A binder for this site on NrdR, a transcriptional repressor from Acinetobacter, must cover a largely helical surface where aromatic and aliphatic side chains lie among charged and polar ones. The chemical problem is to shield the nonpolar groups from water without crowding them or leaving polar groups unpaired. All structures and outcomes described here are computational predictions, not experimental measurements.

Target sequence: MHCPFCDAADSKVIDSRLAAQGAQIRRRRECIKCGERFTTFESYEVVMPRVIKSNGKNEPFDEHKLRRSLMHALQKRPVTQEQIEETLSNIQQQIRRLGERDVKSSTIGEIAMQLIFELDHVAYVRFASVYHDFQNLDAFRQQIEMMQLRKDSEL

Starting binder, a 94-residue helical miniprotein: GDKVRRDLLELVRALARASNPRSYIMALAALISFLRKARKNNEKENEAYEKIDDIIDDLLDGIAERQEGGESEPFTEEDRDLVERMIDIVERNR

Structure prediction before any mutation:
Amino acid sequence: MHCPFCDAADSKVIDSRLAAQGAQIRRRRECIKCGERFTTFESYEVVMPRVIKSNGKNEPFDEHKLRRSLMHALQKRPVTQEQIEETLSNIQQQIRRLGERDVKSSTIGEIAMQLIFELDHVAYVRFASVYHDFQNLDAFRQQIEMMQLRKDSEL
Amino acid sequence: GDKVRRDLLELVRALARASNPRSYIMALAALISFLRKARKNNEKENEAYEKIDDIIDDLLDGIAERQEGGESEPFTEEDRDLVERMIDIVERNR
Repeated sequence: MHCPFCDAADSKVIDSRLAAQGAQIRRRRECIKCGERFTTFESYEVVMPRVIKSNGKNEPFDEHKLRRSLMHALQKRPVTQEQIEETLSNIQQQIRRLGERDVKSSTIGEIAMQLIFELDHVAYVRFASVYHDFQNLDAFRQQIEMMQLRKDSEL
Repeated sequence: GDKVRRDLLELVRALARASNPRSYIMALAALISFLRKARKNNEKENEAYEKIDDIIDDLLDGIAERQEGGESEPFTEEDRDLVERMIDIVERNR
């Protein structure tokens, strides 16, 4: 860590504390060359998997796109901004827990729909009706049956 | 065509047979997506689709009211009557 005052390469840590509700480590540093003190913050960086589109194209995960889709589905619904942010965080966490380097956009949609269902049923209907590309009625019927079975098995 | 009508009827019957809130809401979402796709594919718009849309709006209003009132009940007898009307609309529109 270069000193912001004299650009020396080395400093020593004189204090460390948890900050930002546990998301950062705040460190007080002292430059070994000029003696000036400064504060640094350490935070984690978590890499989201890339997204495989239906056309086979591979793109980086776009959190802003997901946020906009969720906000649109929740228009005029009695859901707080805090609930929206928690839902977005939980969706991203479940995507990361898959442990895949690349994830199909359909899988991301399924995860989002499961979490939106618990948040607001009207928003679920709005999101699912746009997100689902129903190409086969039989596949859709099977999907509904599997989703009902999955809920029962979680009890 | 005849395939679109059969598929639509099967979706509405699946909605009628839904036995829990999750399957009911999922079946409703599927019906909405099917109608949207049918219109996008330049399927002939007709009075039946408009009547079905009106019923869907009523069902969604009921879901919103029950959820805001804290209810987790499956759909009501009025909802069942509405879904049966959708079946009649599809069956009469040959």

Each round mutates the parent, the best design so far, and is compared with it. Residues named below with numbers up to 68 belong to the binder, and those from 77 onward to the target.

The first round makes A29G in the binder's second helix, where Ala29 rests on the target's Val125. The mutation is expected to hurt binding. No reliable pose emerges, perhaps because glycine both removes the contacting methyl group and loosens the helix.

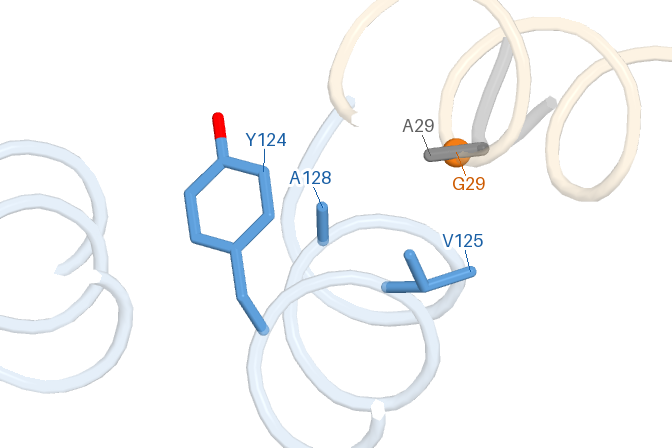
A29G near the target's Tyr124, Val125 and Ala128, with old side chains gray, new ones orange and target residues blue in the close-ups. Throughout, dashed lines are the polar contacts of just the one model drawn; the text follows the consensus of the predictions, so the two can differ.

Round two combines M26I and Q67L. Met26 lies against the target's Tyr124 and Met147, while Gln67, in the third helix, touches Asp120 and His121 and hydrogen-bonds to the latter's backbone. The pair is strongly disfavored by the calculation, which cannot place the binder with confidence. Leucine cannot make that hydrogen bond, and branched isoleucine may fit poorly, but the effects are not separable.

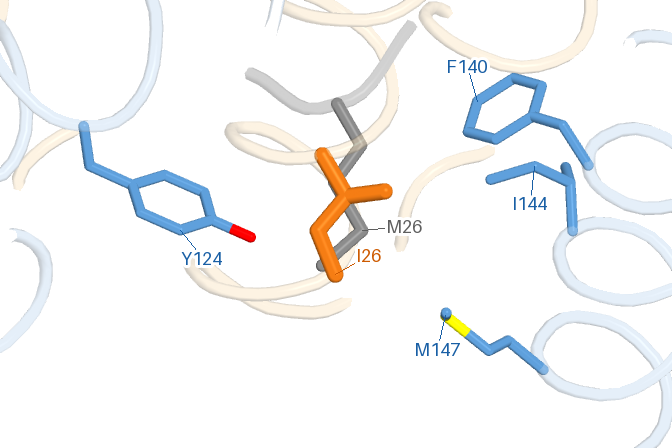
M26I with the target's Tyr124, Phe140, Ile144 and Met147.

R22M and I32L follow, both in the second helix. Arg22 packs against the target's Phe117 and forms a salt bridge with Glu118; Ile32 touches Ser129. The predicted effect is neutral, and the parent stays. Met22 meets Phe117 and Met147, and Leu32 still meets Ser129. New contacts, including a hydrogen bond from the binder's Arg36 to Ser129, may offset the lost salt bridge.

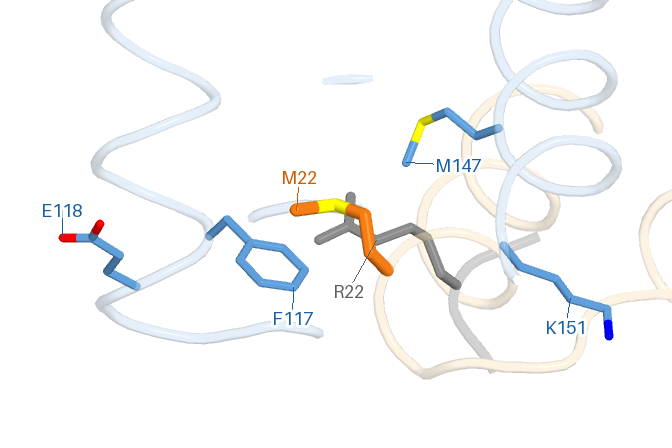
R22M with the target's Phe117, Glu118, Met147 and Lys151.

In round four, M26F alone replaces the methionine lying on the target's Tyr124 and Met147. The modelled interface improves, and this design becomes the parent. Phe26 reaches His132, Phe134, Phe140, Gln143, Ile144 and Met147. Nearby, the binder's Ala14 and Ala27 settle on Phe140, and Ser23 on Ile144. A broad, rigid ring probably fills this aromatic-lined hollow better than a slender chain.

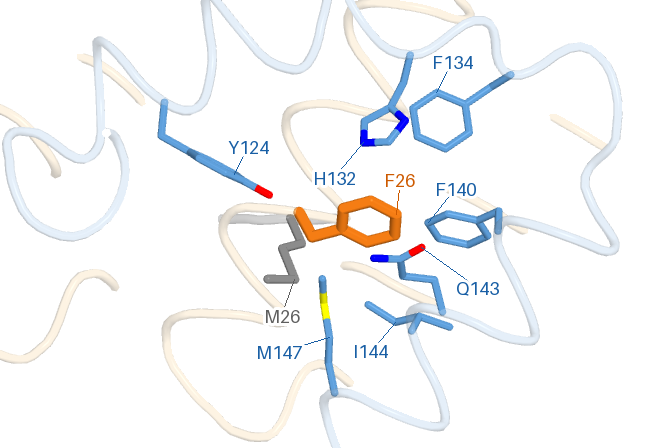
M26F among the target's Tyr124, His132, Phe134, Phe140, Gln143, Ile144 and Met147.

Next, A27Y and A29V enlarge two alanines, Ala27 on the target's Phe140 and Ala29 now against Val125, Ala128 and Ser129. The variant ranks far lower. Tyr27 adds Ile144 and Val29 adds Tyr124, but Ala14 and Ser23 lose their contacts and Phe26 leaves His132. Extra bulk at either position may wedge the surfaces apart.

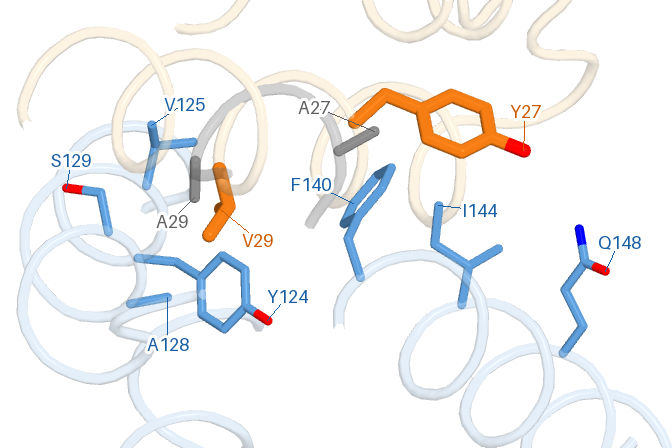
A27Y and A29V with the target's Tyr124, Val125, Ala128, Ser129, Phe140, Ile144 and Gln148.

Round six pairs N20Q with R22W. From a loop, Asn20 hydrogen-bonds to the backbone of the target's Met147, and Arg22 engages Phe117 and Glu118. The predicted effect is negative. Gln20 touches Lys151 instead, and Trp22 keeps only Phe117. The loss of either polar interaction could contribute.

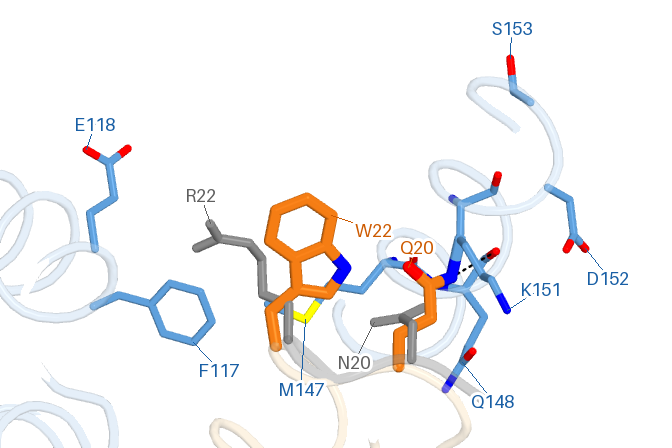
N20Q and R22W with the target's Phe117, Glu118, Met147, Gln148 and Lys151.

K37Y is then tried with Q67L. Lys37 forms a salt bridge with the target's Asp133 and touches Gln135, while Gln67 holds the His121 backbone. Binding is expected to suffer greatly, and no dependable pose is found. Both variants containing Leu67 behave this way, which casts suspicion on it, although neither tests it alone.

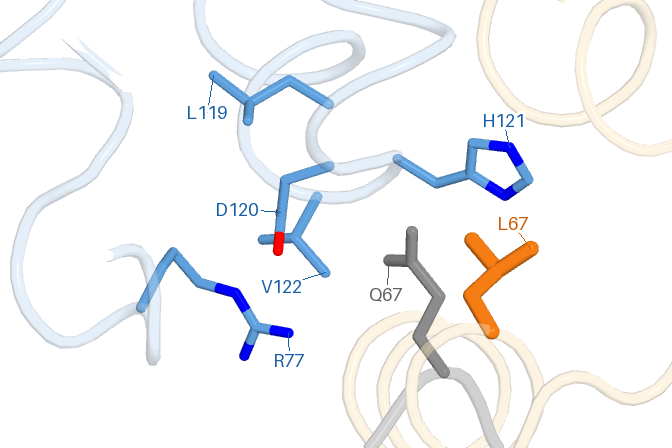
Q67L, with the variant laid onto the earlier design's pose, near the target's Arg77, Leu119, Asp120, His121 and Val122.

Round eight brings R22S and E68R. Arg22 pairs with the target's Glu118 beside Phe117, and Glu68 pairs with Arg77 beside Pro78. This design ranks lower. Ser22 only grazes Met147, and Arg68 finds no lasting partner. Lost packing on Phe117 and a like charge near Arg77 are both plausible causes.

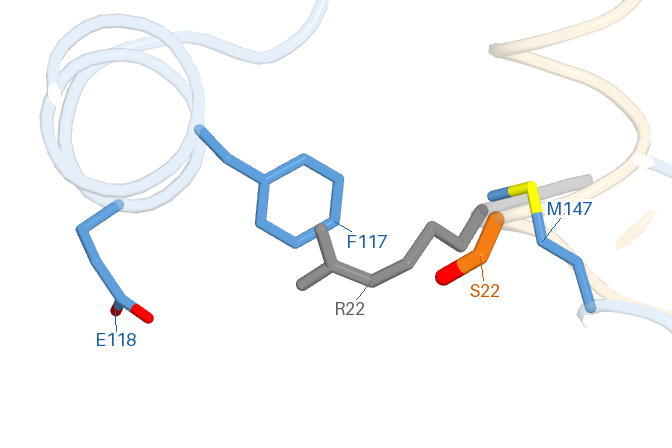
R22S with the target's Phe117, Glu118 and Met147.

F26L exchanges the ring seated among the target's His132, Phe134 and Phe140 for an aliphatic group. The calculation disfavors it. Leu26 keeps most of the ring's neighbors but misses His132, whose backbone also loses a hydrogen bond from the binder's Ser33. Size and flatness seem to matter here as well as hydrophobicity.

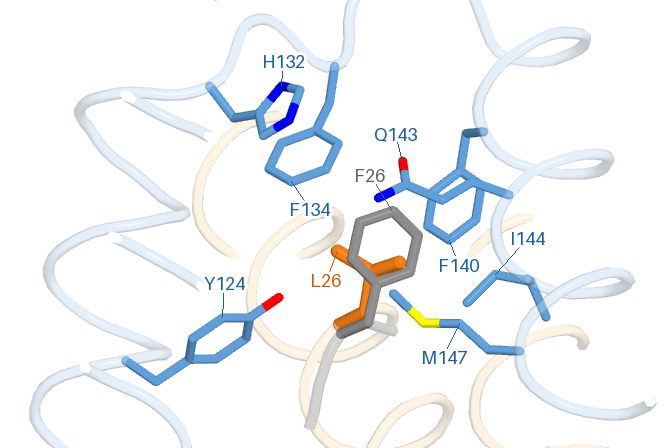
F26L among the target's Tyr124, His132, Phe134, Phe140, Gln143, Ile144 and Met147.

Round ten moves to the first helix with D7L, where Asp7 touches the target's Leu137. The modelled interface deteriorates. Leu7 makes no persistent contact, and packing is lost at the binder's Ser23, Phe26 and Ala27. The contacts do not explain why these distant positions respond.

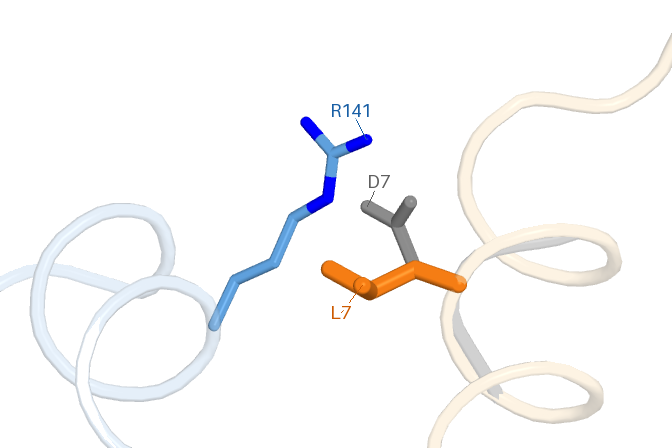
D7L, with the old binder laid onto the new pose, near the target's Arg141.

E10D and A14G shorten two side chains in the same helix. Glu10 lies along the target's Leu137 and Arg141, forming a salt bridge with the latter, and Ala14 touches Phe140. Together the mutations are expected to hurt. Asp10 keeps the salt bridge without the packing, and Gly14 loses Phe140. Charge pairing alone appears insufficient, though glycine may also weaken the helix.

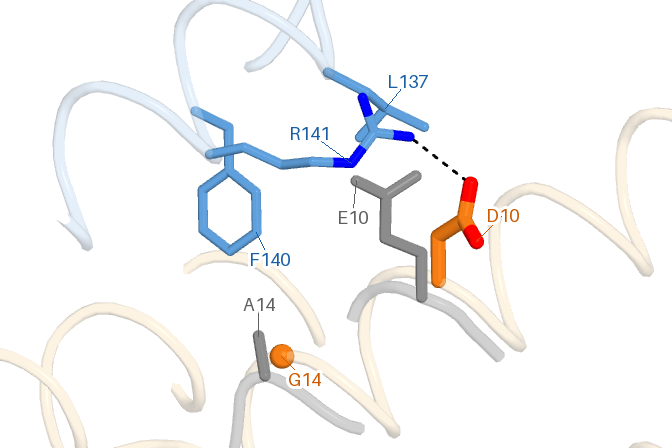
E10D and A14G with the target's Leu137, Phe140 and Arg141.

In round twelve, S33P replaces a serine that hydrogen-bonds to the backbone of the target's Ser129 and His132 and touches Phe134. The predicted effect is negative. Pro33 still packs against Ser129 and Phe134 but donates no hydrogen bond, and the binder's Arg36 also releases the Ser129 backbone. Proline may distort the helix as well as removing the hydroxyl.

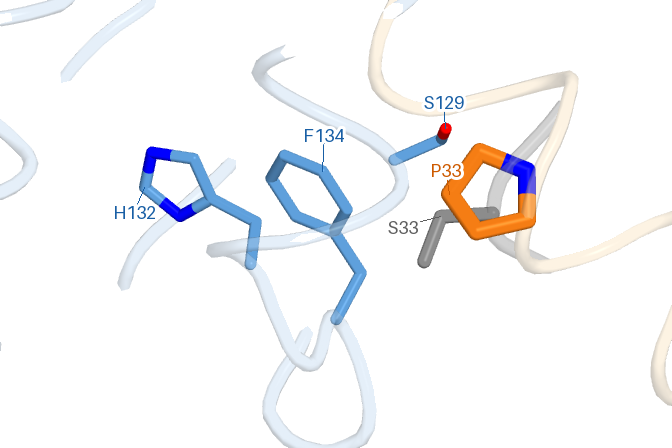
S33P with the target's Ser129, His132 and Phe134.

L8T and P21I come next. Leu8, in the first helix, has no regular contact with the target, and Pro21, at the start of the second, just brushes Phe117. The pair is favored by the calculation and joins Phe26 in the new parent. Thr8 stays off the interface, whereas Ile21 covers Phe117 and His121. The binder's Ser19 gains hydrogen bonds to Gln148, and Ile63 reaches His121. Fuller nonpolar coverage by Ile21 is the likelier cause, but neither mutation is isolated.

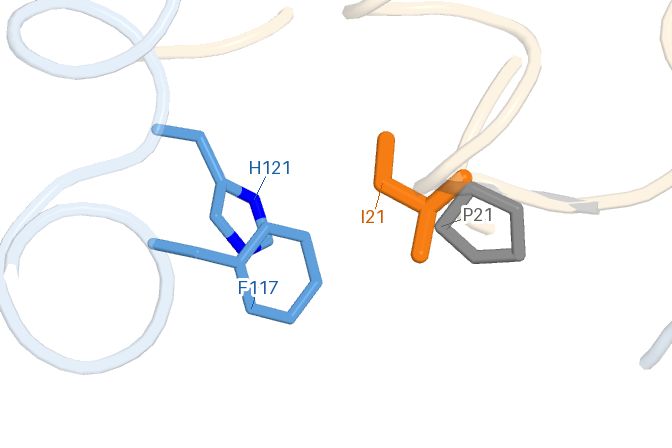
P21I with the target's Phe117 and His121.

Round fourteen makes L11H, at a leucine packed against the target's Leu137 and Phe140. The modelled interface deteriorates sharply. The binder shifts, placing His11 by Ile144 and Glu145 with a hydrogen bond to Gln148, while Glu10 loses Arg141 and Ala14 loses Phe140. A polar ring apparently suits the leucine's hydrophobic seat poorly.

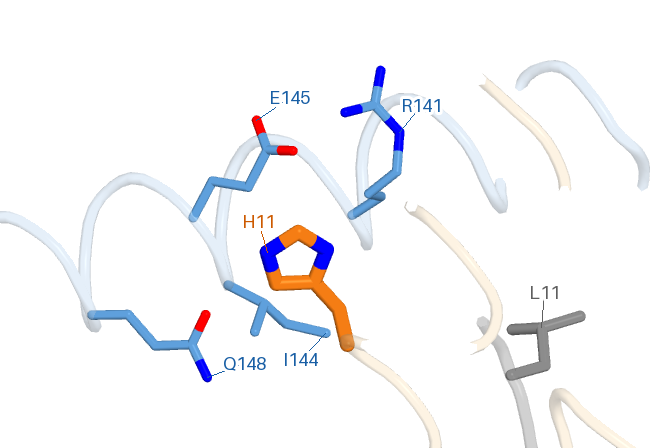
L11H, with the old binder laid onto the new pose, near the target's Arg141, Ile144, Glu145 and Gln148.

L60A trims a third-helix leucine resting on the target's Val125. The result ranks much lower. Ala60 scarcely reaches Val122, Ile63 leaves His121, and hydrogen bonds from Ser19 and Arg36 are lost. Leucine probably both covers Val125 and braces the surrounding interface.

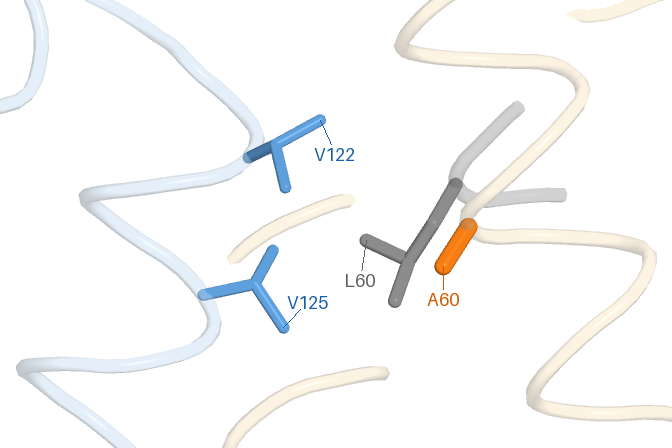
L60A with the target's Val122 and Val125.

Round sixteen combines F34Y and I63M. Phe34 makes only glancing contact with the target's Phe134, and Ile63 packs against His121 and Val122. The calculation disfavors the pair. Both new residues keep the same neighbors, and Ser19 loses its backbone hydrogen bond to Gln148, so the contacts offer little explanation.

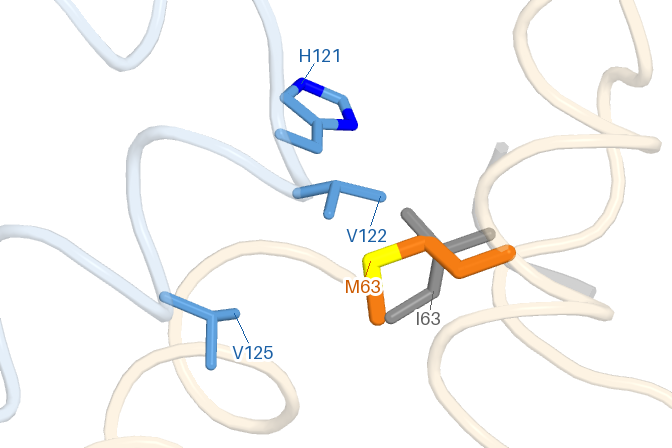
I63M with the target's His121, Val122 and Val125.

The best design overall is the parent from round thirteen, carrying L8T, P21I and M26F. It ranks far higher than the starting binder, and its interface is predicted with confidence.

Final binder: GDKVRRDTLELVRALARASNIRSYIFALAALISFLRKARKNNEKENEAYEKIDDIIDDLLDGIAERQEGGESEPFTEEDRDLVERMIDIVERNR

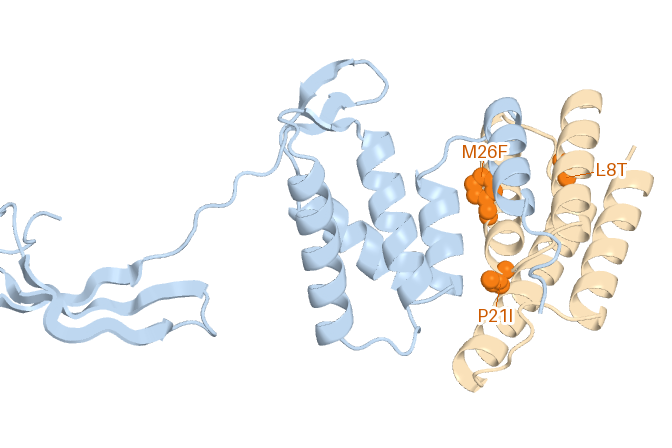
The final complex, with the target pale blue, the binder pale orange and side chains that differ from the start as orange spheres.

For this target, the predictions favor a second helix that sets an aromatic ring at position 26 among the target's Phe134, Phe140, Ile144 and Met147. Leucines at binder positions 11 and 60 support it, covering Leu137 and Phe140 on one side and Val125 on the other. Isoleucine at 21 appears to suit Phe117 and His121. Close approaches at 14, 27 and 29 seem best served by alanine, although only the glycine at 29 is tested alone.

Around this core, the calculations favor keeping Asp7 and a hydrogen-bond donor, serine, at 33. Paired mutations give weaker support for Asn20 and Gln67 against the target's backbone, for a long side chain at 22, and for Glu10, Lys37 and Glu68 opposite the target's Arg141, Asp133 and Arg77. The changes to avoid, by these predictions, are glycine or proline within the contact helices, added bulk where the surfaces already meet, smaller or polar replacements for the hydrophobic anchors, and nonpolar replacements for groups that bond to the target's backbone.